The starting design is a nanobody set against an F5/8 type C domain-containing protein from Digenea, touching mostly the target's loops.

Target: MVLEIDRTTVSSVLNRDIKQFGKAHLFDGNPETCWSSDSGSPQWIHISLKSPECINAIRIQFQGGFSGLDTTLEAWNDNEFVGRGKDAKATVELFPKDTNVLQTLPVSLSEPFLHYRIVFHSTTDFYGRVIVYQLSLQQS

Starting nanobody: EVQLVESGGGVVQPGGSLRLSCVASRIDFSLIQMAWYRQTPGNQRDWLATIDPFGRTKYADSVKGRFTVSRDNAKNTVYLQMNSLRPEDTALYYCRDNTRMYWGQGTLVTVSS

Numbering runs sequentially along each chain, with no antibody scheme. The nanobody's CDR2 gathers around the target's Phe126, CDR1 reaches Asp125 and Tyr127, and CDR3 covers a greasy patch formed by Leu14, Phe66 and Ile131. Framework residues also take part. All structures here, and all verdicts on binding, come from computation rather than measurement.

Changes are always to the nanobody, and the residues they touch are the target's. Each design is built on the running best and compared with it.

The first design combines Arg56Lys, Asn98Leu and Met101Gly. Arg56 rests on Phe126, Asn98 touches Phe66 and hydrogen-bonds through its backbone to Arg129, and Met101 covers the greasy patch. The trio is predicted to diminish binding. No reliable pose emerges, but glycine has no side chain and plausibly leaves the patch bare.

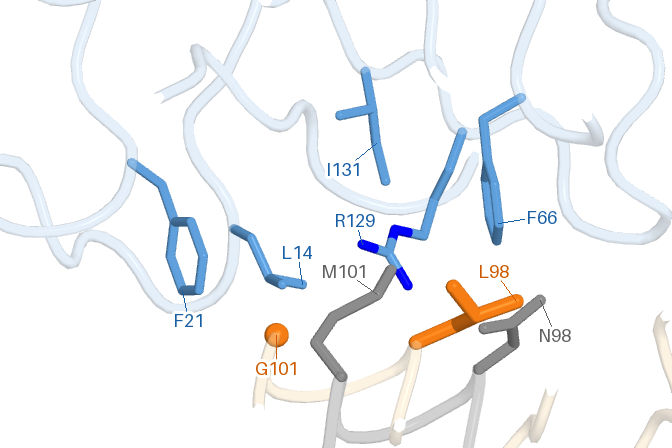
Met101Gly and Asn98Leu near the target's Leu14, Phe66 and Ile131, with old side chains gray, new ones orange and target residues blue. In every panel, a dashed line is a polar contact in that particular model; only those that persist from model to model count as bonds in the text.

Next, Arg56Lys returns with Thr57Gln and Asn98Arg. Arg56 lies against Phe126, Thr57 grazes it, and Asn98 meets Phe66 and Arg129. Predicted binding drops sharply. The pose is uncertain, though the new arginine may be repelled by the target's Arg129.

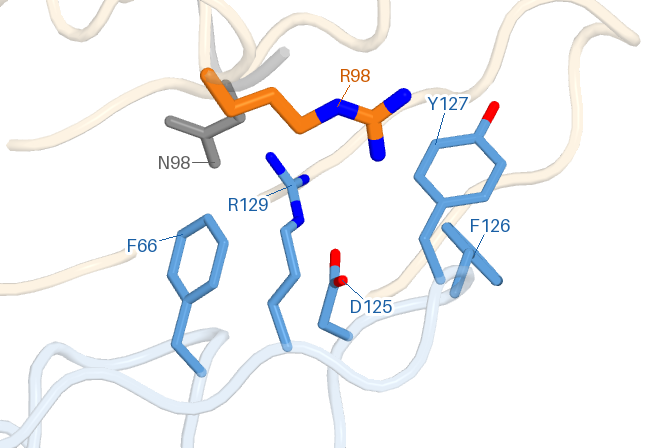
Asn98Arg, overlaid on the earlier pose, near the target's Phe66 and Arg129.

Gln33Trp, Asp52Gln and Pro53Tyr follow. Gln33 hydrogen-bonds to Asp125 and touches Tyr127, Asp52 leans on Phe126, and Pro53 brushes Tyr127. Together they are expected to diminish binding. With no dependable pose, crowding by the large new rings is only a guess.

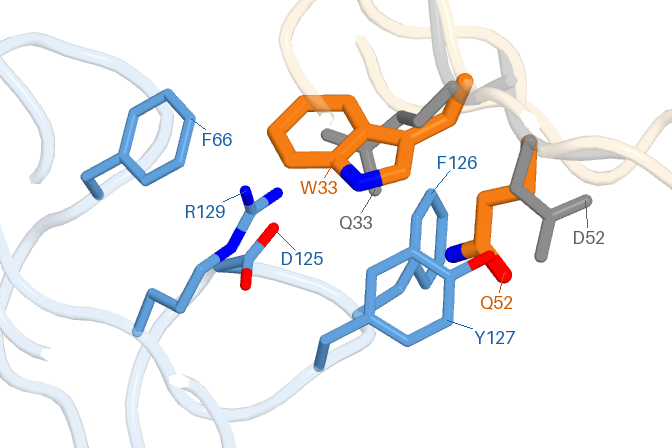
Gln33Trp and Asp52Gln, overlaid on the earlier pose, near the target's Asp125, Phe126 and Tyr127.

Another design makes Asp52Glu, Pro53Ala and Thr99Gly. Asp52 contacts Phe126, while Pro53 and Thr99 only skim Tyr127 and Arg129, respectively. Modelled binding weakens, and the placement is unclear. Trading proline away and adding glycine could loosen the loops.

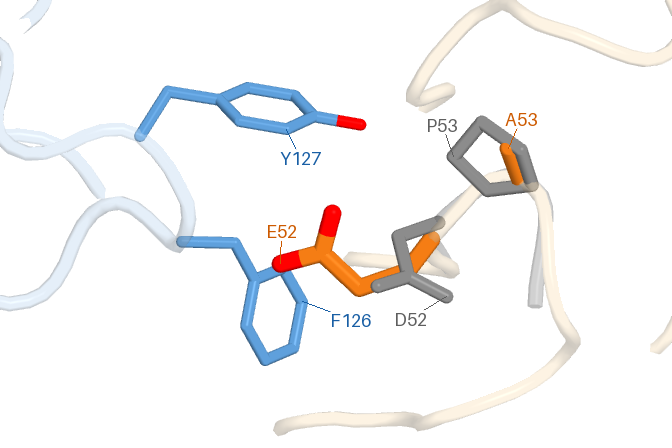
Asp52Glu and Pro53Ala, overlaid on the earlier pose, near the target's Phe126 and Tyr127.

Thr50Tyr, Arg56Tyr and Lys58Arg replace residues that all touch Phe126, with Lys58 also hydrogen-bonding to the Thr124 backbone. The prediction is diminished binding. No trustworthy pose explains it, though the tyrosines may be too bulky for the space around Phe126.

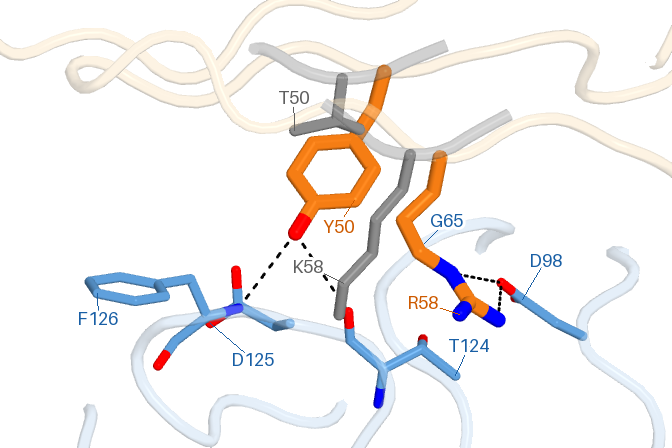
Lys58Arg and Thr50Tyr near the target's Thr124 and Phe126.

Lys58Arg is then joined by Phe54Arg and Met101Phe. Phe54 has no lasting contact, Lys58 meets Thr124 and Phe126, and Met101 sits on the greasy patch. This set is predicted to boost binding, and all three changes enter the running best. Arg54 stays clear of the target, Arg58 keeps lysine's contacts and also packs against Thr124, and Phe101 touches Leu14, Phe66 and Arg129. The nanobody's Tyr37 loses its hydrogen bond to the Gly64 backbone. An aromatic ring beside Phe66 is a plausible source of the gain, but no change is isolated.

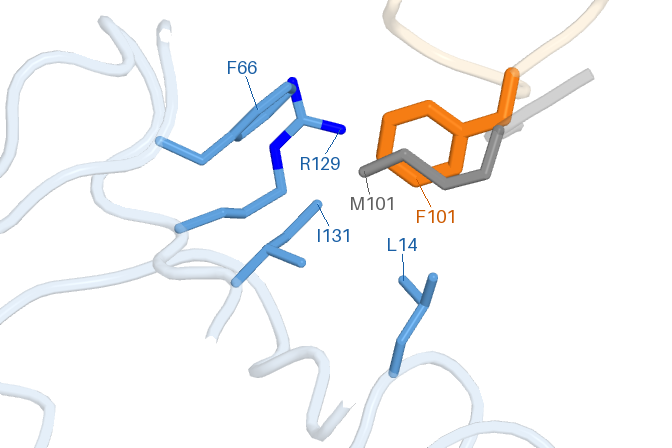
Met101Phe among the target's Leu14, Phe66, Arg129 and Ile131.

On this new base come Gln33Met, Arg96Asp and Asn98Glu. Gln33 hydrogen-bonds to Asp125, Arg96 to Gln63, and Asn98 through its backbone to Arg129. Computed binding falls steeply, with no settled pose. Methionine cannot replace glutamine's hydrogen bond, and the short aspartate may not reach Gln63.

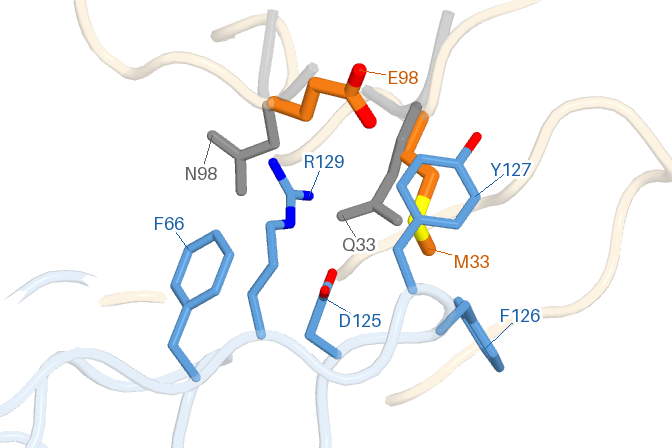
Asn98Glu and Gln33Met, overlaid on the earlier pose, near the target's Phe66, Asp125 and Arg129.

Asp52Phe, Asn98Gln and Thr99Asp are tried together. Asp52 lies on Phe126, Asn98 meets Phe66 and Arg129, and Thr99 just brushes Tyr127 and Arg129. They are predicted to boost binding greatly, and all three join the running best. Phe52 packs against Phe126, and Gln98 keeps asparagine's contacts. Asp99 presses on Tyr127 and hydrogen-bonds to it, while its backbone bonds to Arg129.

Elsewhere on the nanobody, Thr50 and Arg56 leave Phe126, Pro53 settles onto it, and Gln33 bonds to its backbone. Tyr37 trades a bond with Gln63 for its old one to Gly64. A ring probably suits Phe126 better than a charged group does, and an acid suits the neighborhood of Arg129, though the credit cannot be divided.

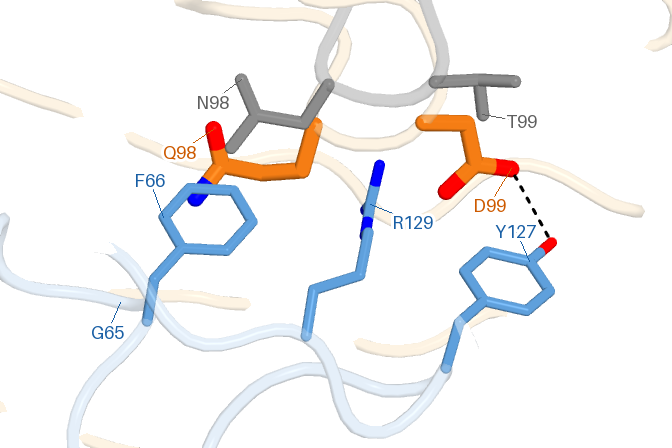
Asn98Gln and Thr99Asp near the target's Phe66, Tyr127 and Arg129.

The next design carries Ile32Thr, Phe52Asp and Arg58Lys. Ile32 has no steady partner, Phe52 sits on Phe126, and Arg58 now touches Thr124 and forms a salt bridge with the target's Asp98. A large loss of binding is predicted. Thr32 stays out of contact, Asp52 still touches Phe126, and Lys58 meets Thr124 and Phe126 without the bridge. The nanobody's Gln33 loses its bond to Phe126 and Pro53 slips off that ring. Its Asp99 gains a salt bridge to Arg129, which apparently cannot compensate.

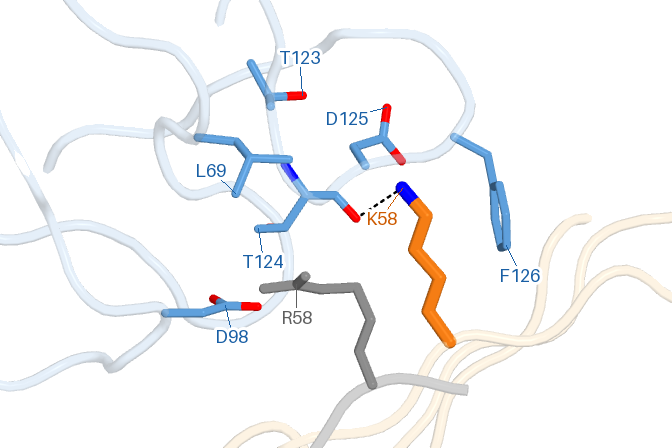
Arg58Lys near the target's Asp98, Thr124 and Phe126.

Pro53Trp, Asp99Asn and Phe101Tyr come next. Pro53 rests on Phe126, Asp99 holds Tyr127 and Arg129, and Phe101 now lies on Phe66 and Ile131. These are expected to diminish binding severely. The pose is unresolved, but losing the charge near Arg129 or pushing a hydroxyl into the greasy patch could each be costly.

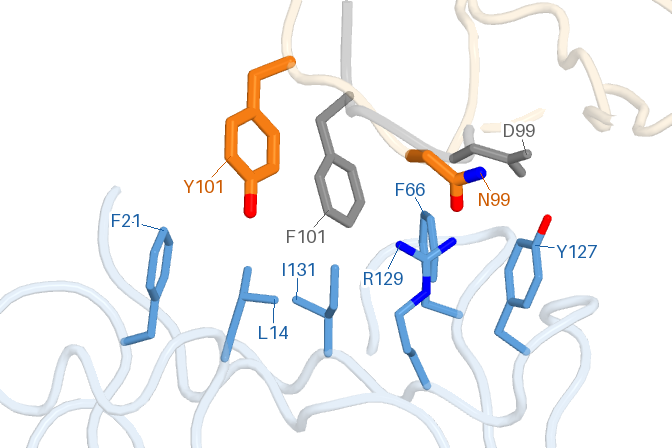
Phe101Tyr and Asp99Asn, overlaid on the earlier pose, near the target's Phe66, Tyr127 and Arg129.

Gln33Glu is combined with Phe52Asp and Phe101Met. Gln33 bonds to Asp125 and the Phe126 backbone, Phe52 packs against Phe126, and Phe101 covers Phe66 and Ile131. Binding is computed to be far weaker, and no firm pose results. Glutamate may be repelled by Asp125, and both aromatic contacts are given up.

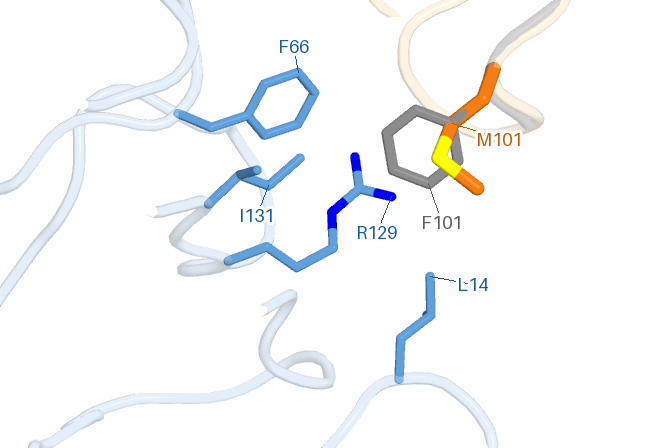
Phe101Met, overlaid on the earlier pose, near the target's Leu14, Phe66 and Ile131.

Phe52Leu, Asp99His and Phe101Leu replace the rings on Phe126 and Phe66, along with the acid bonded to Tyr127. Predicted binding diminishes sharply. No reliable pose shows why, but leucine may cover these surfaces less well than a flat ring, and histidine lacks the negative charge.

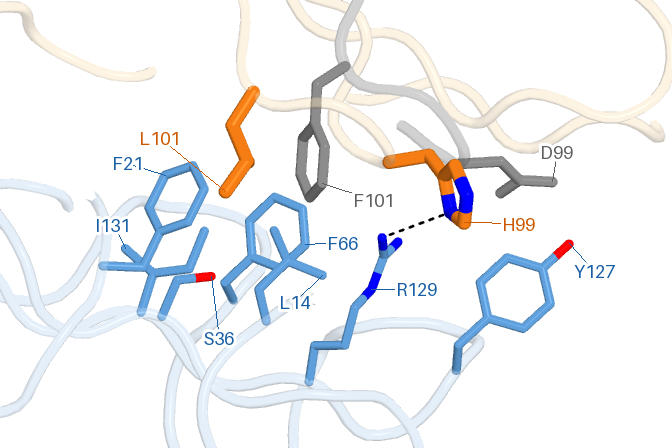
Phe101Leu and Asp99His near the target's Phe66, Tyr127 and Arg129.

Phe52Leu also appears with Arg96Ala and Asp99Glu. Phe52 contacts Phe126, Arg96 bonds to Gln63, and Asp99 to Tyr127 and Arg129. The modelled result is much poorer binding, with an uncertain pose. Alanine cannot make arginine's hydrogen bond, and glutamate keeps the charge but may be too long.

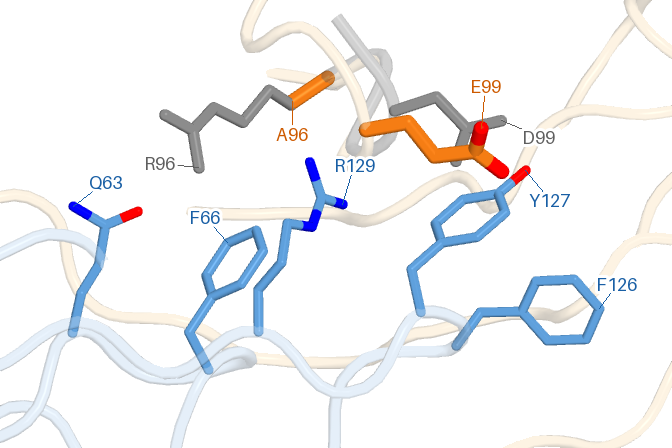
Asp99Glu and Arg96Ala, overlaid on the earlier pose, near the target's Gln63, Tyr127 and Arg129.

Gln33Leu, Pro53Ser and Arg96Met alter Gln33's links to Asp125 and Phe126, Pro53's contact with Phe126, and Arg96's bond to Gln63. They are predicted to diminish binding greatly. The placement is again doubtful, but greasy side chains at positions 33 and 96 would likely leave polar partners unsatisfied.

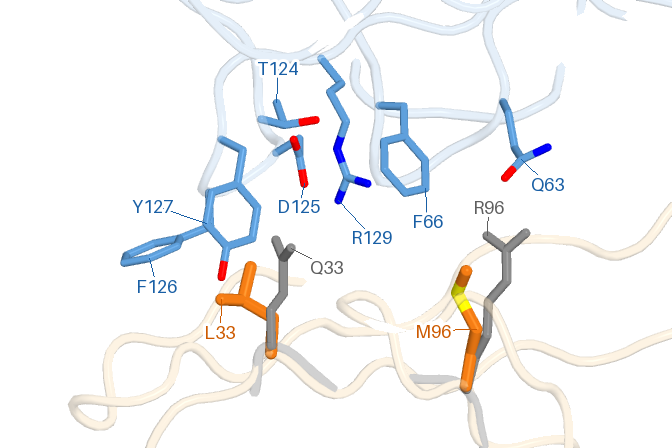
Gln33Leu and Arg96Met, overlaid on the earlier pose, near the target's Gln63, Asp125 and Phe126.

Then come Arg58Pro, Asp99Thr and Phe101Trp. Arg58 pairs with the target's Asp98, Asp99 engages Tyr127 and Arg129, and Phe101 touches Phe66 and Ile131. Expected binding plunges, and no convincing pose appears. Proline cannot form the salt bridge, threonine drops the charge, and tryptophan may overfill the patch.

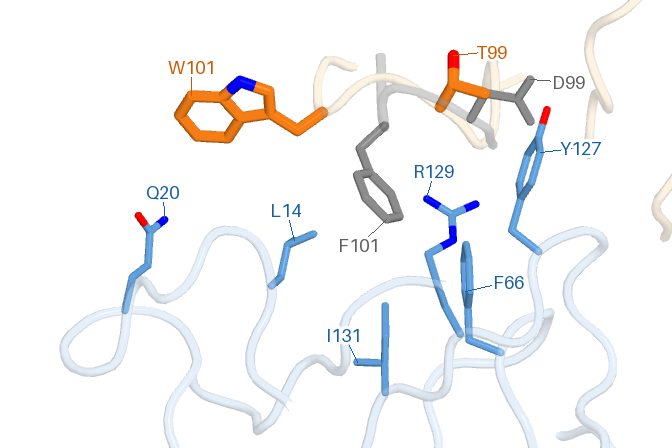
Phe101Trp and Asp99Thr, overlaid on the earlier pose, near the target's Phe66, Tyr127 and Ile131.

Phe52Asp, Arg54Phe and Arg58Lys restore the original CDR2. Phe52 lies on Phe126, Arg54 has no steady contact, and Arg58 meets the target's Asp98 and Thr124. The reversal is predicted to diminish binding heavily. Asp52 touches Phe126, Phe54 stays free, and Lys58 packs against Thr124 and Phe126 with no salt bridge. The nanobody's Asp99 pairs with Arg129 but loses its hydrogen bond to Tyr127. Since CDR3 is untouched, the CDR2 changes appear to matter as a group.

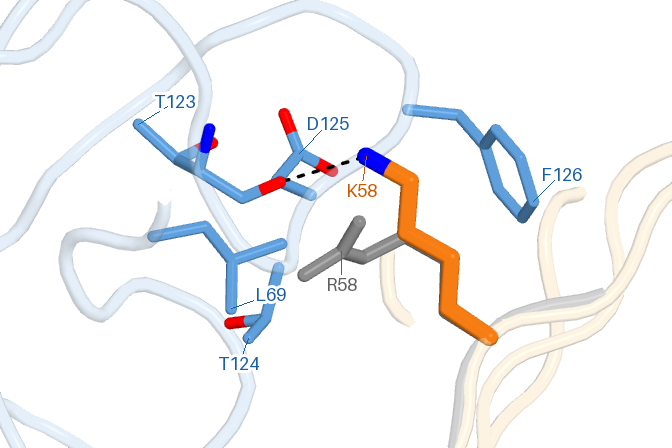
Arg58Lys near the target's Thr124 and Phe126, with the old binder overlaid on the new pose.

The overall best carries Asp52Phe, Phe54Arg, Lys58Arg, Asn98Gln, Thr99Asp and Met101Phe. It is predicted to bind far better than the start, with moderate confidence in the modelled interface.

Final nanobody: EVQLVESGGGVVQPGGSLRLSCVASRIDFSLIQMAWYRQTPGNQRDWLATIFPRGRTRYADSVKGRFTVSRDNAKNTVYLQMNSLRPEDTALYYCRDQDRFYWGQGTLVTVSS

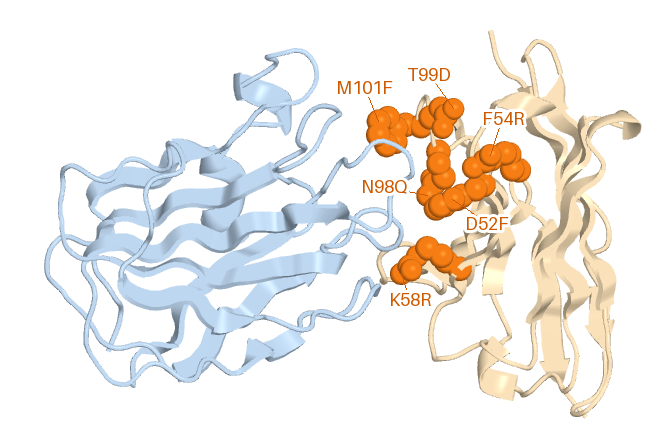
The final complex, with the target pale blue, the nanobody pale orange and side chains that differ from the start as orange spheres.

Because changes came in groups, the lessons for single positions are inferences. The predictions favor phenylalanine at nanobody positions 52 and 101, the first joining Pro53 on the target's Phe126 and the second covering Phe66 and Ile131. Around these rings they favor well-matched polar side chains: Gln33 for Asp125, Arg58 for the target's Asp98, Arg96 for Gln63, Gln98 beside Phe66, and a short acid, Asp99, for Tyr127 and Arg129. The framework's Tyr37, Gln44, Arg45 and Trp47, never varied, complete the interface.

The predictions disfavor designs that shrink or enlarge those phenylalanines, add bulk at positions 50 and 53, put a charge at 98, or replace the hydrogen-bonding residues at 33, 96 and 99.